# Antibody substitutions against an Activator of Hsp90 ATPase homologue

The target is the Activator of Hsp90 ATPase homologue 1/2-like C-terminal domain-containing protein from Bacillaceae.

Target sequence: MMEKQGSLPEIRKTIIVDAPIEKVWEAVSTSDGIAGWWMPSTFEPILGKEFILHAGPYGDSPCKVTELIPYDRVGFDWGKDWHMSFELQQLAGDRTEFALVIPAGIMRE

Starting antibody Fv, numbered sequentially along each chain: VH: EVQLQQSGAELVKPGASVKLSCTASGFTSTNALSHWVKQRPEQGLEWIGRIDPKYGKIKYDPKFQGKATITADTSSNSAYLQLSSLTSEDTAVYYCSRHDFRDDKFYWGQGTLVTVSA VL: DIQMTQSPSSLSASLGGKVTITCKASQDVGIYLAWYQHKPGKGPRLLIHYASKLLPGIPSRFSGSGSGRDYSFSISNLEPEDIATYYCLQELSLWTFGGGTKLEIK

A model of the two together, with the target as the first chain:
Amino acid sequence: MMEKQGSLPEIRKTIIVDAPIEKVWEAVSTSDGIAGWWMPSTFEPILGKEFILHAGPYGDSPCKVTELIPYDRVGFDWGKDWHMSFELQQLAGDRTEFALVIPAGIMRE
Amino acid sequence: EVQLQQSGAELVKPGASVKLSCTASGFTSTNALSHWVKQRPEQGLEWIGRIDPKYGKIKYDPKFQGKATITADTSSNSAYLQLSSLTSEDTAVYYCSRHDFRDDKFYWGQGTLVTVSA
Amino acid sequence: DIQMTQSPSSLSASLGGKVTITCKASQDVGIYLAWYQHKPGKGPRLLIHYASKLLPGIPSRFSGSGSGRDYSFSISNLEPEDIATYYCLQELSLWTFGGGTKLEIK
């Protein structure tokens, strides 16, 4: 197999949350929820909606909601070049699999 | 502008199967969900299921599990609904819908009438 | 499963009047509530998304409100073109349509 320079691999961080999917969805799909575990923002769960992430010492980042499937996935563009999504899967016993995903990138050239 | 073209009306016998199609034309997005909805005569709208072809994820209302099979073909911008073991309860108009995530618009077909008659 | 209870099942109203339709969800559906218009021989038409957002091209005499489990949809200044069946739709946990409301204008 020939490897091309500049390919960036997917980053995926997965945890199991001891809460039902409804609570985890609220935590990742509302501004108050996101602020409780991640960072303050003006997020709204509306496709195409622009919002601001308040990244502390790194300043404010413009973002745009690009994916919204309740109980499944929410995704957004972060600044110019980043895309991030939160993916959920219902598990047995009122538990939820949560993944933070940065998709694989393709370098130009 | 996206348009959805649904396949033509079907007259089929009980026990047979039928496969309906819904093809998107015009500007289309690969990041979209396709939904299927049923309306029996003089009845309300019922959601059948959806397909996310980008990730291969399919969901059904429990009432349609085993009755309906939803598939998609991204190369032809098409979604399909197959109905099996047809009975008179399957006589209905079937609508497709496509939710395009880039513009947050829902596109709807005009419906396909399926009539199940001996 | 989320159930949607839509009321009333039918309405009769006068031209120029106002009607209100309600939907009650079996659980909190937040912003994930839509209102559709459906006429025979045509595909359903989305009027209101995200509980209260009027779609482009939809007349301002249509409105939606509500949150949690209780949602309302209103049409003011009724016109003959408004004869249709109207449905709420919850989109939080898969899709569930309300039972529908047939609107007639007398």
């Amino acid at each position: 197999m020939m490897e091309k320079q500049g390919s960036l691999p997917e980053i995926r961080k997965t945890i199991i949350v001891d809460a039902p999917i409804e609570k985890v969805w609220e935590a990742v799909s509302t501004s108050d929820g996101i602020a409780g575990w991640w960072m303050p923002s003006t997020f709204e769960p509306i496709l195409g909606k622009e919002f601001i992430l308040h990244a502390g010492p790194y300043g404010d980042s413009p973002c745009k909601v690009t994916e919204l499937i309740p109980y499944d996935r929410v995704g957004f563009d972060w600044g110019k070049d980043w895309h991030m999504s939160f993916e959920l899967q219902q598990l047995a016993g009122d538990r939820t699999e949560f993944a933070l995903v940065i998709p694989a990138g393709i370098m130009r050239e | 502008e996206v348009q959805l073209q649904q396949s033509g009306a079907e007259l089929v016998k009980p026990g047979a199967s039928v496969k309906l199609s819904c093809t998107a034309s015009g500007f289309t997005s690969t990041n979209a969900l396709s939904h299927w909805v049923k309306q029996r005569p003089e009845q309300g709208l019922e959601w059948i299921g959806r397909i996310d072809p980008k990730y291969g994820k399919i969901k059904y209302d429990p009432k349609f599990q085993g009755k309906a099979t939803i598939t998609a073909d991204t190369s032809s911008n098409s979604a399909y609904l197959q109905l099996s073991s047809l009975t008179s309860e399957d006589t209905a108009v079937y609508y497709c819908s496509r939710h395009d995530f880039r513009d947050d618009k829902f596109y709807w077909g005009q419906g396909t009438l399926v009539t199940v008659s001996a | 499963d989320i159930q949607m209870t839509q009321s009333p099942s039918s309405l009769s109203a006068s031209l120029g009047g106002k009607v209100t339709i309600t939907c009650k969800a079996s659980q909190d559906v937040g912003i994930y509530l839509a209102w559709y218009q459906h006429k025979p021989g045509k595909g359903p038409r989305l009027l209101i998304h995200y509980a209260s957002k009027l779609l482009p091209g939809i007349p301002s005499r249509f409105s939606g409100s509500g949150s949690g489990r209780d949602y309302s949809f209103s049409i003011s200044n009724l016109e003959p073109e408004d004869i249709a069946t109207y449905y709420c739709l919850q989109e939080l946990s898969l899709w569930t349509f309300g039972g529908g409301t047939k609107l007639e204008i007398k």

Every structure and outcome here is a computed prediction, and no affinity has been measured.

## VL Y50L

Q: What happens when leucine replaces the tyrosine at VL 50, in CDR-L2?

A: Predicted affinity is essentially unchanged, so the starting design stays. VL Y50 packs against target I46 and hydrogen-bonds to the backbone of target L47. Leucine has no hydroxyl and keeps neither contact reliably. Elsewhere, VH Y55 gains packing against target E67, which may offset the loss.

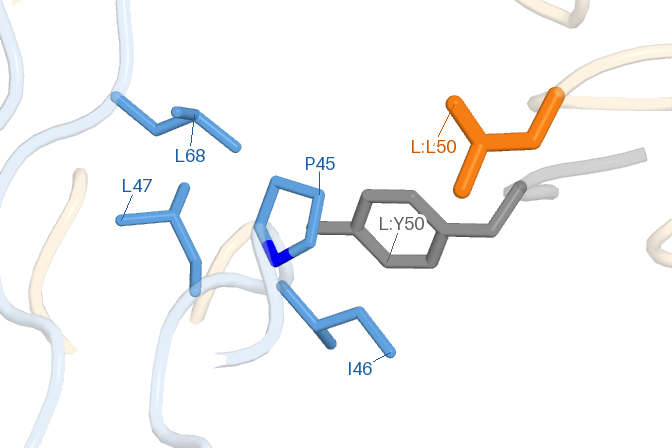
VL Y50L beside target P45, I46, L47 and L68, with the old side chain in gray, the new one in orange and target residues in blue. Throughout, dashed lines are the polar contacts of just the one model drawn; the text follows the consensus of the predictions, so the two can differ.

## VH D104W

Q: How does tryptophan fare in place of aspartate at VH 104, in CDR-H3?

A: Predicted affinity decreases sharply, and the variant is dropped. VH D104 rests against target L47, which might seem to invite a hydrophobic partner. With tryptophan, however, the antibody cannot be placed on the target with confidence. The bulky indole may not fit, though there is no reliable structure to confirm this.

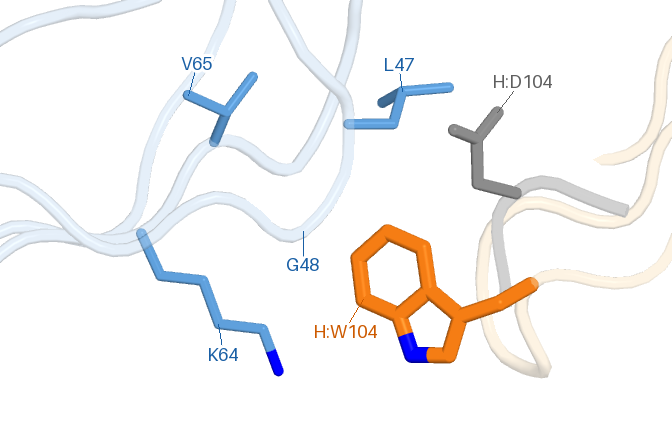
VH D104W, laid onto the earlier design's pose, with target L47, G48, K64 and V65.

## VL K53L

Q: What follows from exchanging lysine for leucine at VL 53, in CDR-L2?

A: Predicted affinity increases, and this variant becomes the best design so far. Neither side chain makes a steady contact with the target at this stage, so contacts do not explain the gain. The position lies near target I46, and a nonpolar residue plausibly suits that neighbor better than a charged one.

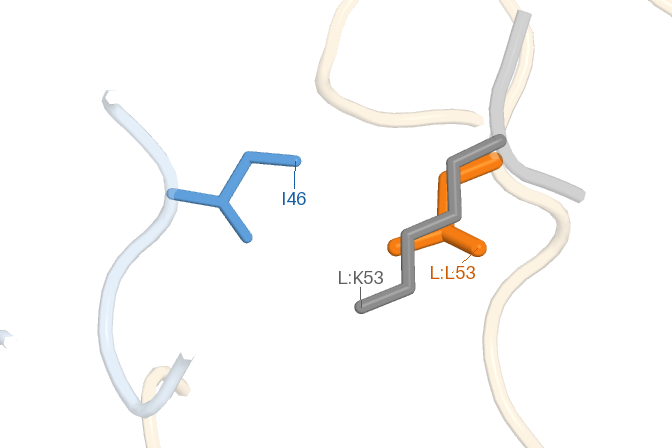
VL K53L near target I46.

## VL S93N

Q: Does asparagine differ from serine at VL 93, in CDR-L3?

A: The substitution is computed to be neutral and is not kept. Both residues pack against target Y71. The position appears to accept either small polar side chain, with no evident benefit from the amide.

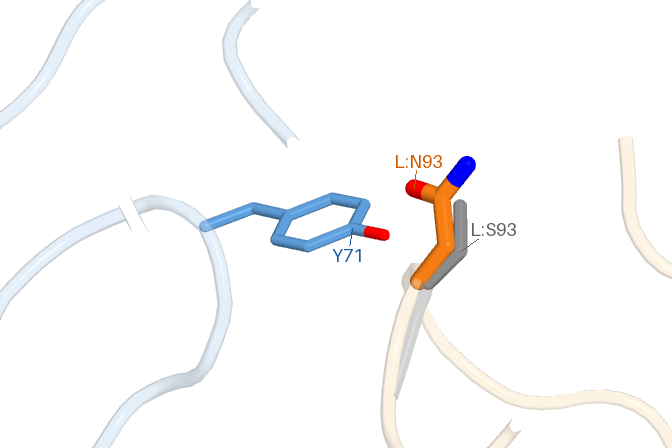
VL S93N next to target Y71.

## VH H99F

Q: What is the effect of turning histidine into phenylalanine at VH 99, in CDR-H3?

A: It is expected to hurt badly, so histidine stays. VH H99 only grazes target L47, whereas phenylalanine packs against it. VH N31 also gains a hydrogen bond to target E67, and VL Y32 and Y50 both gain packing against target L68.

These additions do not account for the outcome. Histidine's polar ring may help support the loop, but that is conjecture. More contacts need not mean higher predicted affinity.

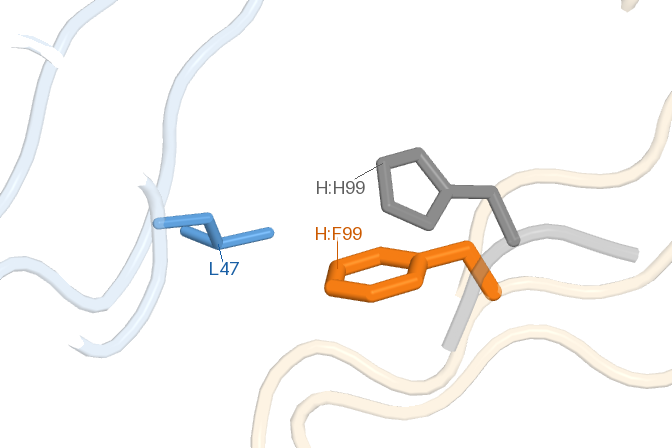
VH H99F beside target L47.

## VH N31F

Q: How does the design respond to phenylalanine at VH 31, in CDR-H1?

A: Predicted affinity holds about level, and asparagine is retained. VH N31 only brushes target T66, E67 and R73, and phenylalanine finds no lasting contact, although VL Y32 gains packing against target L68. This polar patch seems to offer a nonpolar ring little, and the asparagine had little to lose.

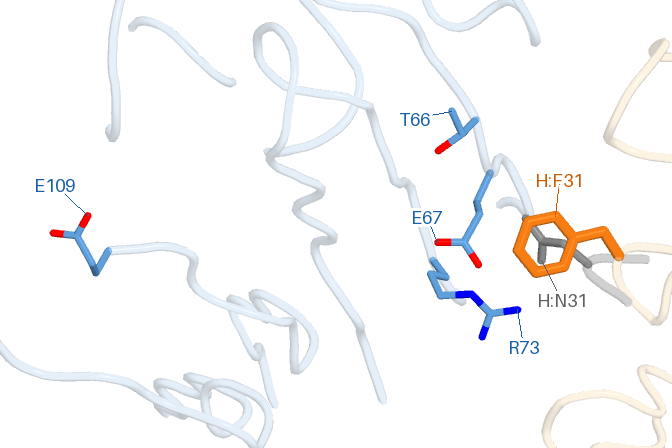
VH N31F with target T66, E67, R73 and E109.

## VL L92Y

Q: What does tyrosine do in place of leucine at VL 92, in CDR-L3?

A: The substitution is computed to be strongly unfavorable and is discarded. VL L92 packs against the ring of target Y71, a natural partner for a hydrophobic side chain. The tyrosine variant yields no trustworthy binding pose, so its contacts are unknown. A longer, rigid side chain may be hard to accommodate here.

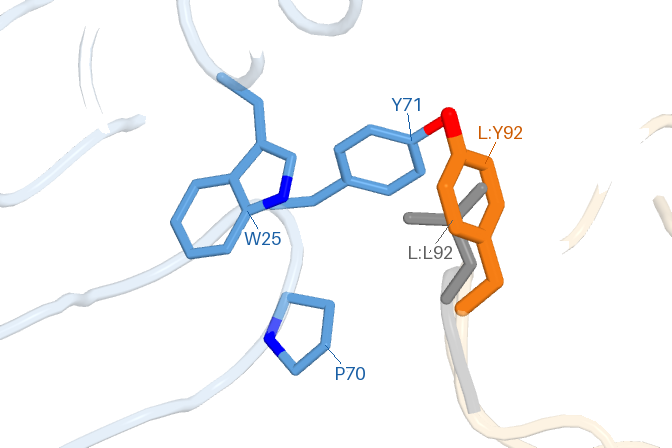
VL L92Y with target W25, P70 and Y71.

## VL L92S

Q: And what does serine do at VL 92?

A: Predicted affinity decreases steeply, and leucine stays. Leucine's packing against target Y71 gives way to glancing contact with target P70 and Y71. VL Y32 also loses its hydrogen bond to target W25 and forms one to the backbone of target P45. Serine is probably too small and polar to fill the space, which may let the neighboring contacts shift.

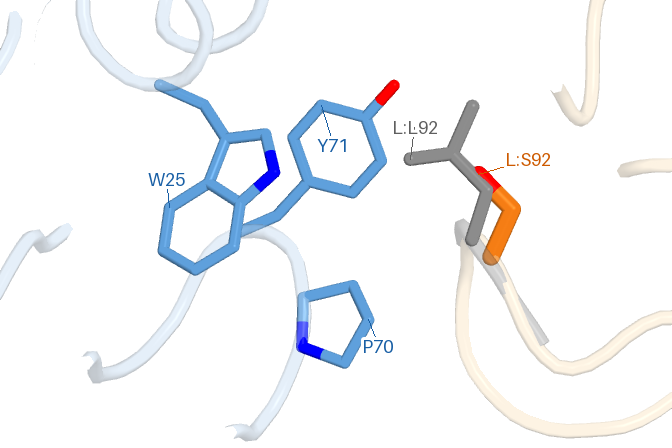
VL L92S with target W25, P70 and Y71.

## VH D104N

Q: What comes of replacing aspartate with its amide, asparagine, at VH 104?

A: No real change in affinity is predicted, so the best design so far stands. Asparagine keeps the packing against target L47 and adds a hydrogen bond to that residue's backbone. VH N31 gains hydrogen bonds to target E67 and R73, and VH K57 gains packing against target D72.

New hydrogen bonds often just replace bonds to water, which could explain the level result. Taken with the tryptophan variant, this suggests that size matters more than charge at VH 104.

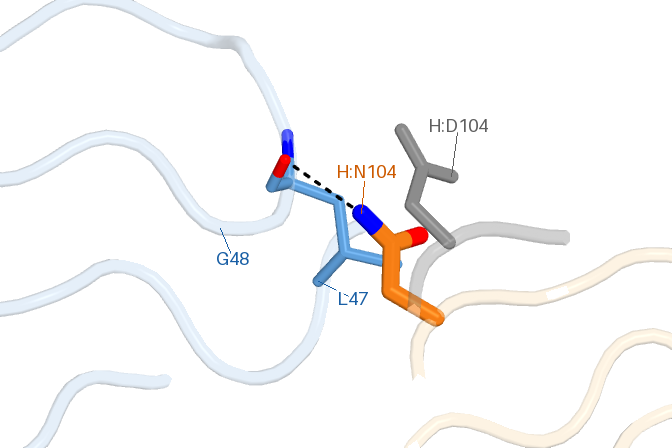
VH D104N beside target L47 and G48.

## VL Y50I

Q: How does isoleucine compare with tyrosine at VL 50?

A: Isoleucine is expected to hurt and is not adopted. It still packs against target I46 but cannot make tyrosine's hydrogen bond to the backbone of target L47. VL I31 also loses its packing against target I46.

The missing hydrogen bond is unlikely to be the whole reason, because leucine lacked it too and was tolerated, albeit before VL K53L was introduced. Isoleucine branches close to the backbone, and that shape may disturb its neighbors.

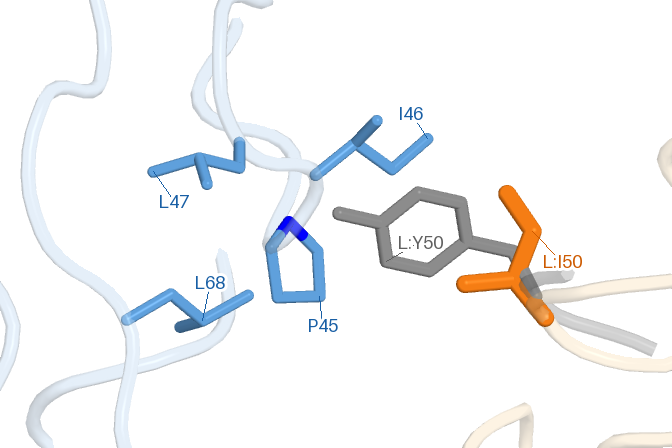
VL Y50I with target P45, I46, L47 and L68.

## VL L92V

Q: What is the result of shortening leucine to valine at VL 92?

A: Predicted affinity decreases by a wide margin, and the variant is set aside. Valine packs against target Y71 as leucine does, so the contacts alone do not show why. With tyrosine, serine and valine all computed to be very unfavorable, the position seems to need leucine's particular reach and shape as well as its hydrophobicity.

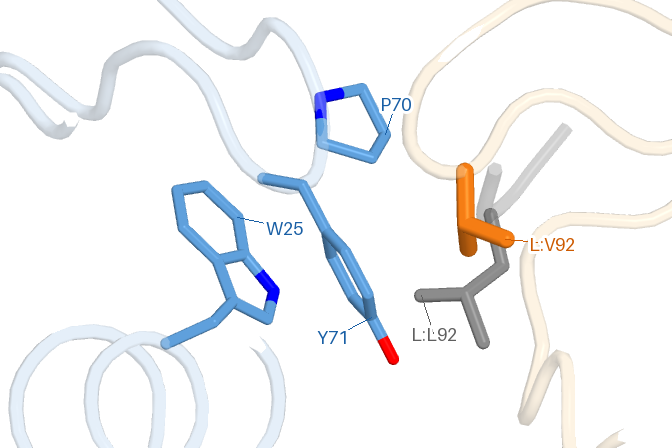
VL L92V with target W25, P70 and Y71.

## VH D100E

Q: What happens when aspartate is lengthened to glutamate at VH 100, in CDR-H3?

A: The substitution is expected to help, and it joins VL K53L in the best design so far. Neither residue touches the target steadily, and the charge is the same. Any benefit is presumably indirect, perhaps through the conformation of the loop that holds the adjacent VH F101 against the target.

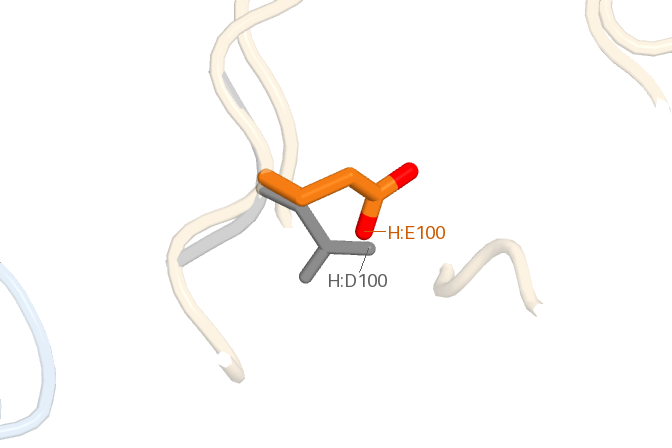
VH D100E, with no target residue close enough to be drawn.

## VH F101I

Q: How does the design fare with isoleucine instead of phenylalanine at VH 101, in CDR-H3?

A: The change is computed to be highly unfavorable, so phenylalanine remains. Its ring packs against target L47, E67 and I69, while isoleucine reaches only E67 and I69. The hydrogen bonds from VH Y55 to target E67 and from VL Y32 to target W25 also disappear.

VH N31 gains a hydrogen bond to target R73, and VH R102 gains packing against target T66. One like-charge pairing, VH K57 near target R73, is traded for another, VH D52 near target D72. Such widespread rearrangement suggests that the broad ring helps seat the whole antibody.

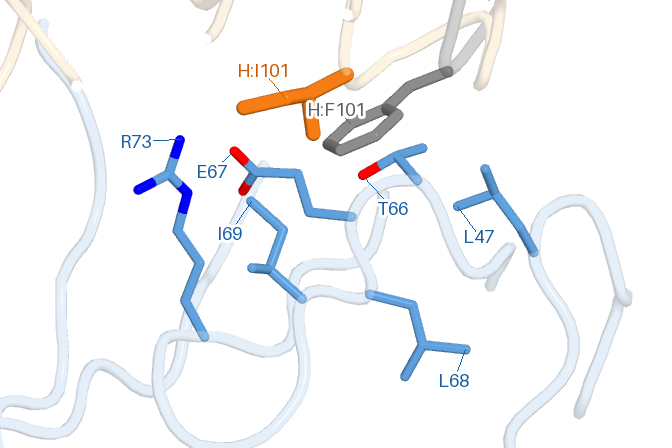
VH F101I among target L47, T66, E67, L68, I69 and R73.

## VL L55R

Q: What does arginine do in place of leucine at VL 55, in CDR-L2?

A: Predicted affinity increases, making this variant the best design so far. Neither side chain has a steady target contact, and a salt bridge between VH R50 and target D72 is lost, so the contacts leave the gain unexplained. The target is acidic overall, and added positive charge might act at a distance, though the effect could also lie within the antibody.

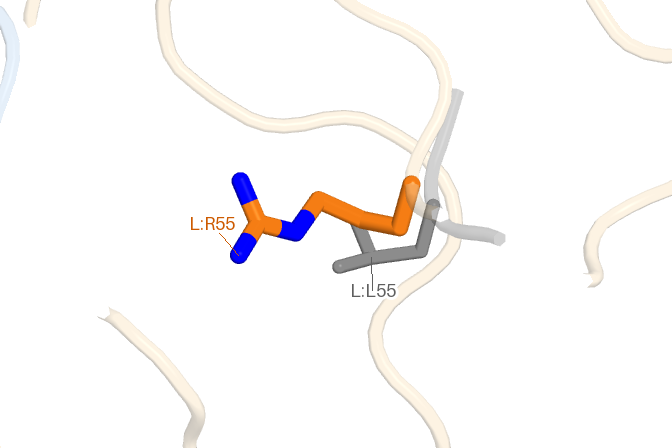
VL L55R, with no target residue near enough to be shown.

## VL G30K

Q: What follows when lysine replaces glycine at VL 30, in CDR-L1?

A: Predicted affinity decreases, and glycine is kept. VL G30 has no steady target contact, and lysine only skims target E26 without forming a salt bridge. VL Y50 gains packing against target L68, but VL Y32 loses its hydrogen bond to target W25. Glycine may allow a loop shape that positions this tyrosine.

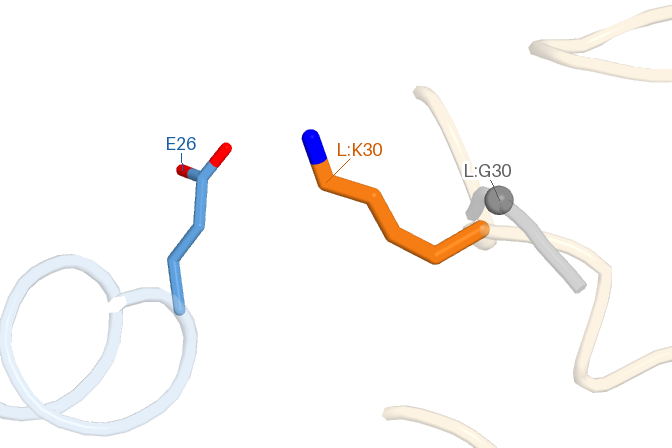
VL G30K near target E26.

## The final design

The best design overall carries VL K53L, VH D100E and VL L55R. Its predicted affinity is much higher than that of the starting design, and its interface is modelled with confidence.

Final sequence: VH: EVQLQQSGAELVKPGASVKLSCTASGFTSTNALSHWVKQRPEQGLEWIGRIDPKYGKIKYDPKFQGKATITADTSSNSAYLQLSSLTSEDTAVYYCSRHEFRDDKFYWGQGTLVTVSA VL: DIQMTQSPSSLSASLGGKVTITCKASQDVGIYLAWYQHKPGKGPRLLIHYASLLRPGIPSRFSGSGSGRDYSFSISNLEPEDIATYYCLQELSLWTFGGGTKLEIK

None of these substitutions made a steady target contact when introduced, although VL L53 packs against target I46 in the final model.

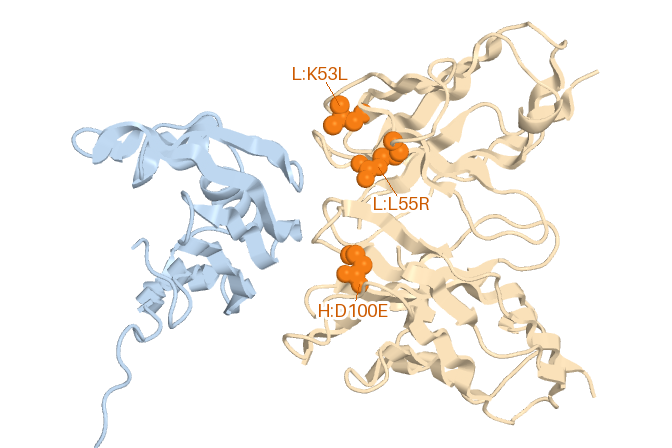
The final complex, with the target in pale blue, the antibody in pale orange and the side chains that differ from the start as orange spheres.

## What the predictions favor for this target

The modelled interface rests largely on hydrophobic packing. The predictions favor an aromatic ring at VH 101 spanning target L47, E67 and I69, and leucine at VL 92 against target Y71. VH L33 also packs against target I69, while VL I31, Y50 and L53 gather around target I46. VL Y32 lies against target W25, L68 and P70 and hydrogen-bonds to W25. It was never substituted, but each variant reported to lose that bond has lower predicted affinity.

Alongside this packing, the final model pairs opposite charges: VH D52 with target R73, VH K54 with target E67, and VH K57 with target D72. These positions were not varied, so their individual worth is unknown.

Small polar residues suit VH 104 and VL 93, and the predictions favor glutamate at VH 100 and arginine at VL 55, away from direct contact. They argue against tryptophan at VH 104, phenylalanine at VH 99, isoleucine at VH 101 or VL 50, lysine at VL 30, and every replacement tried at VL 92. Overall, they favor preserving the close-fitting hydrophobic contacts and refining the positions around them.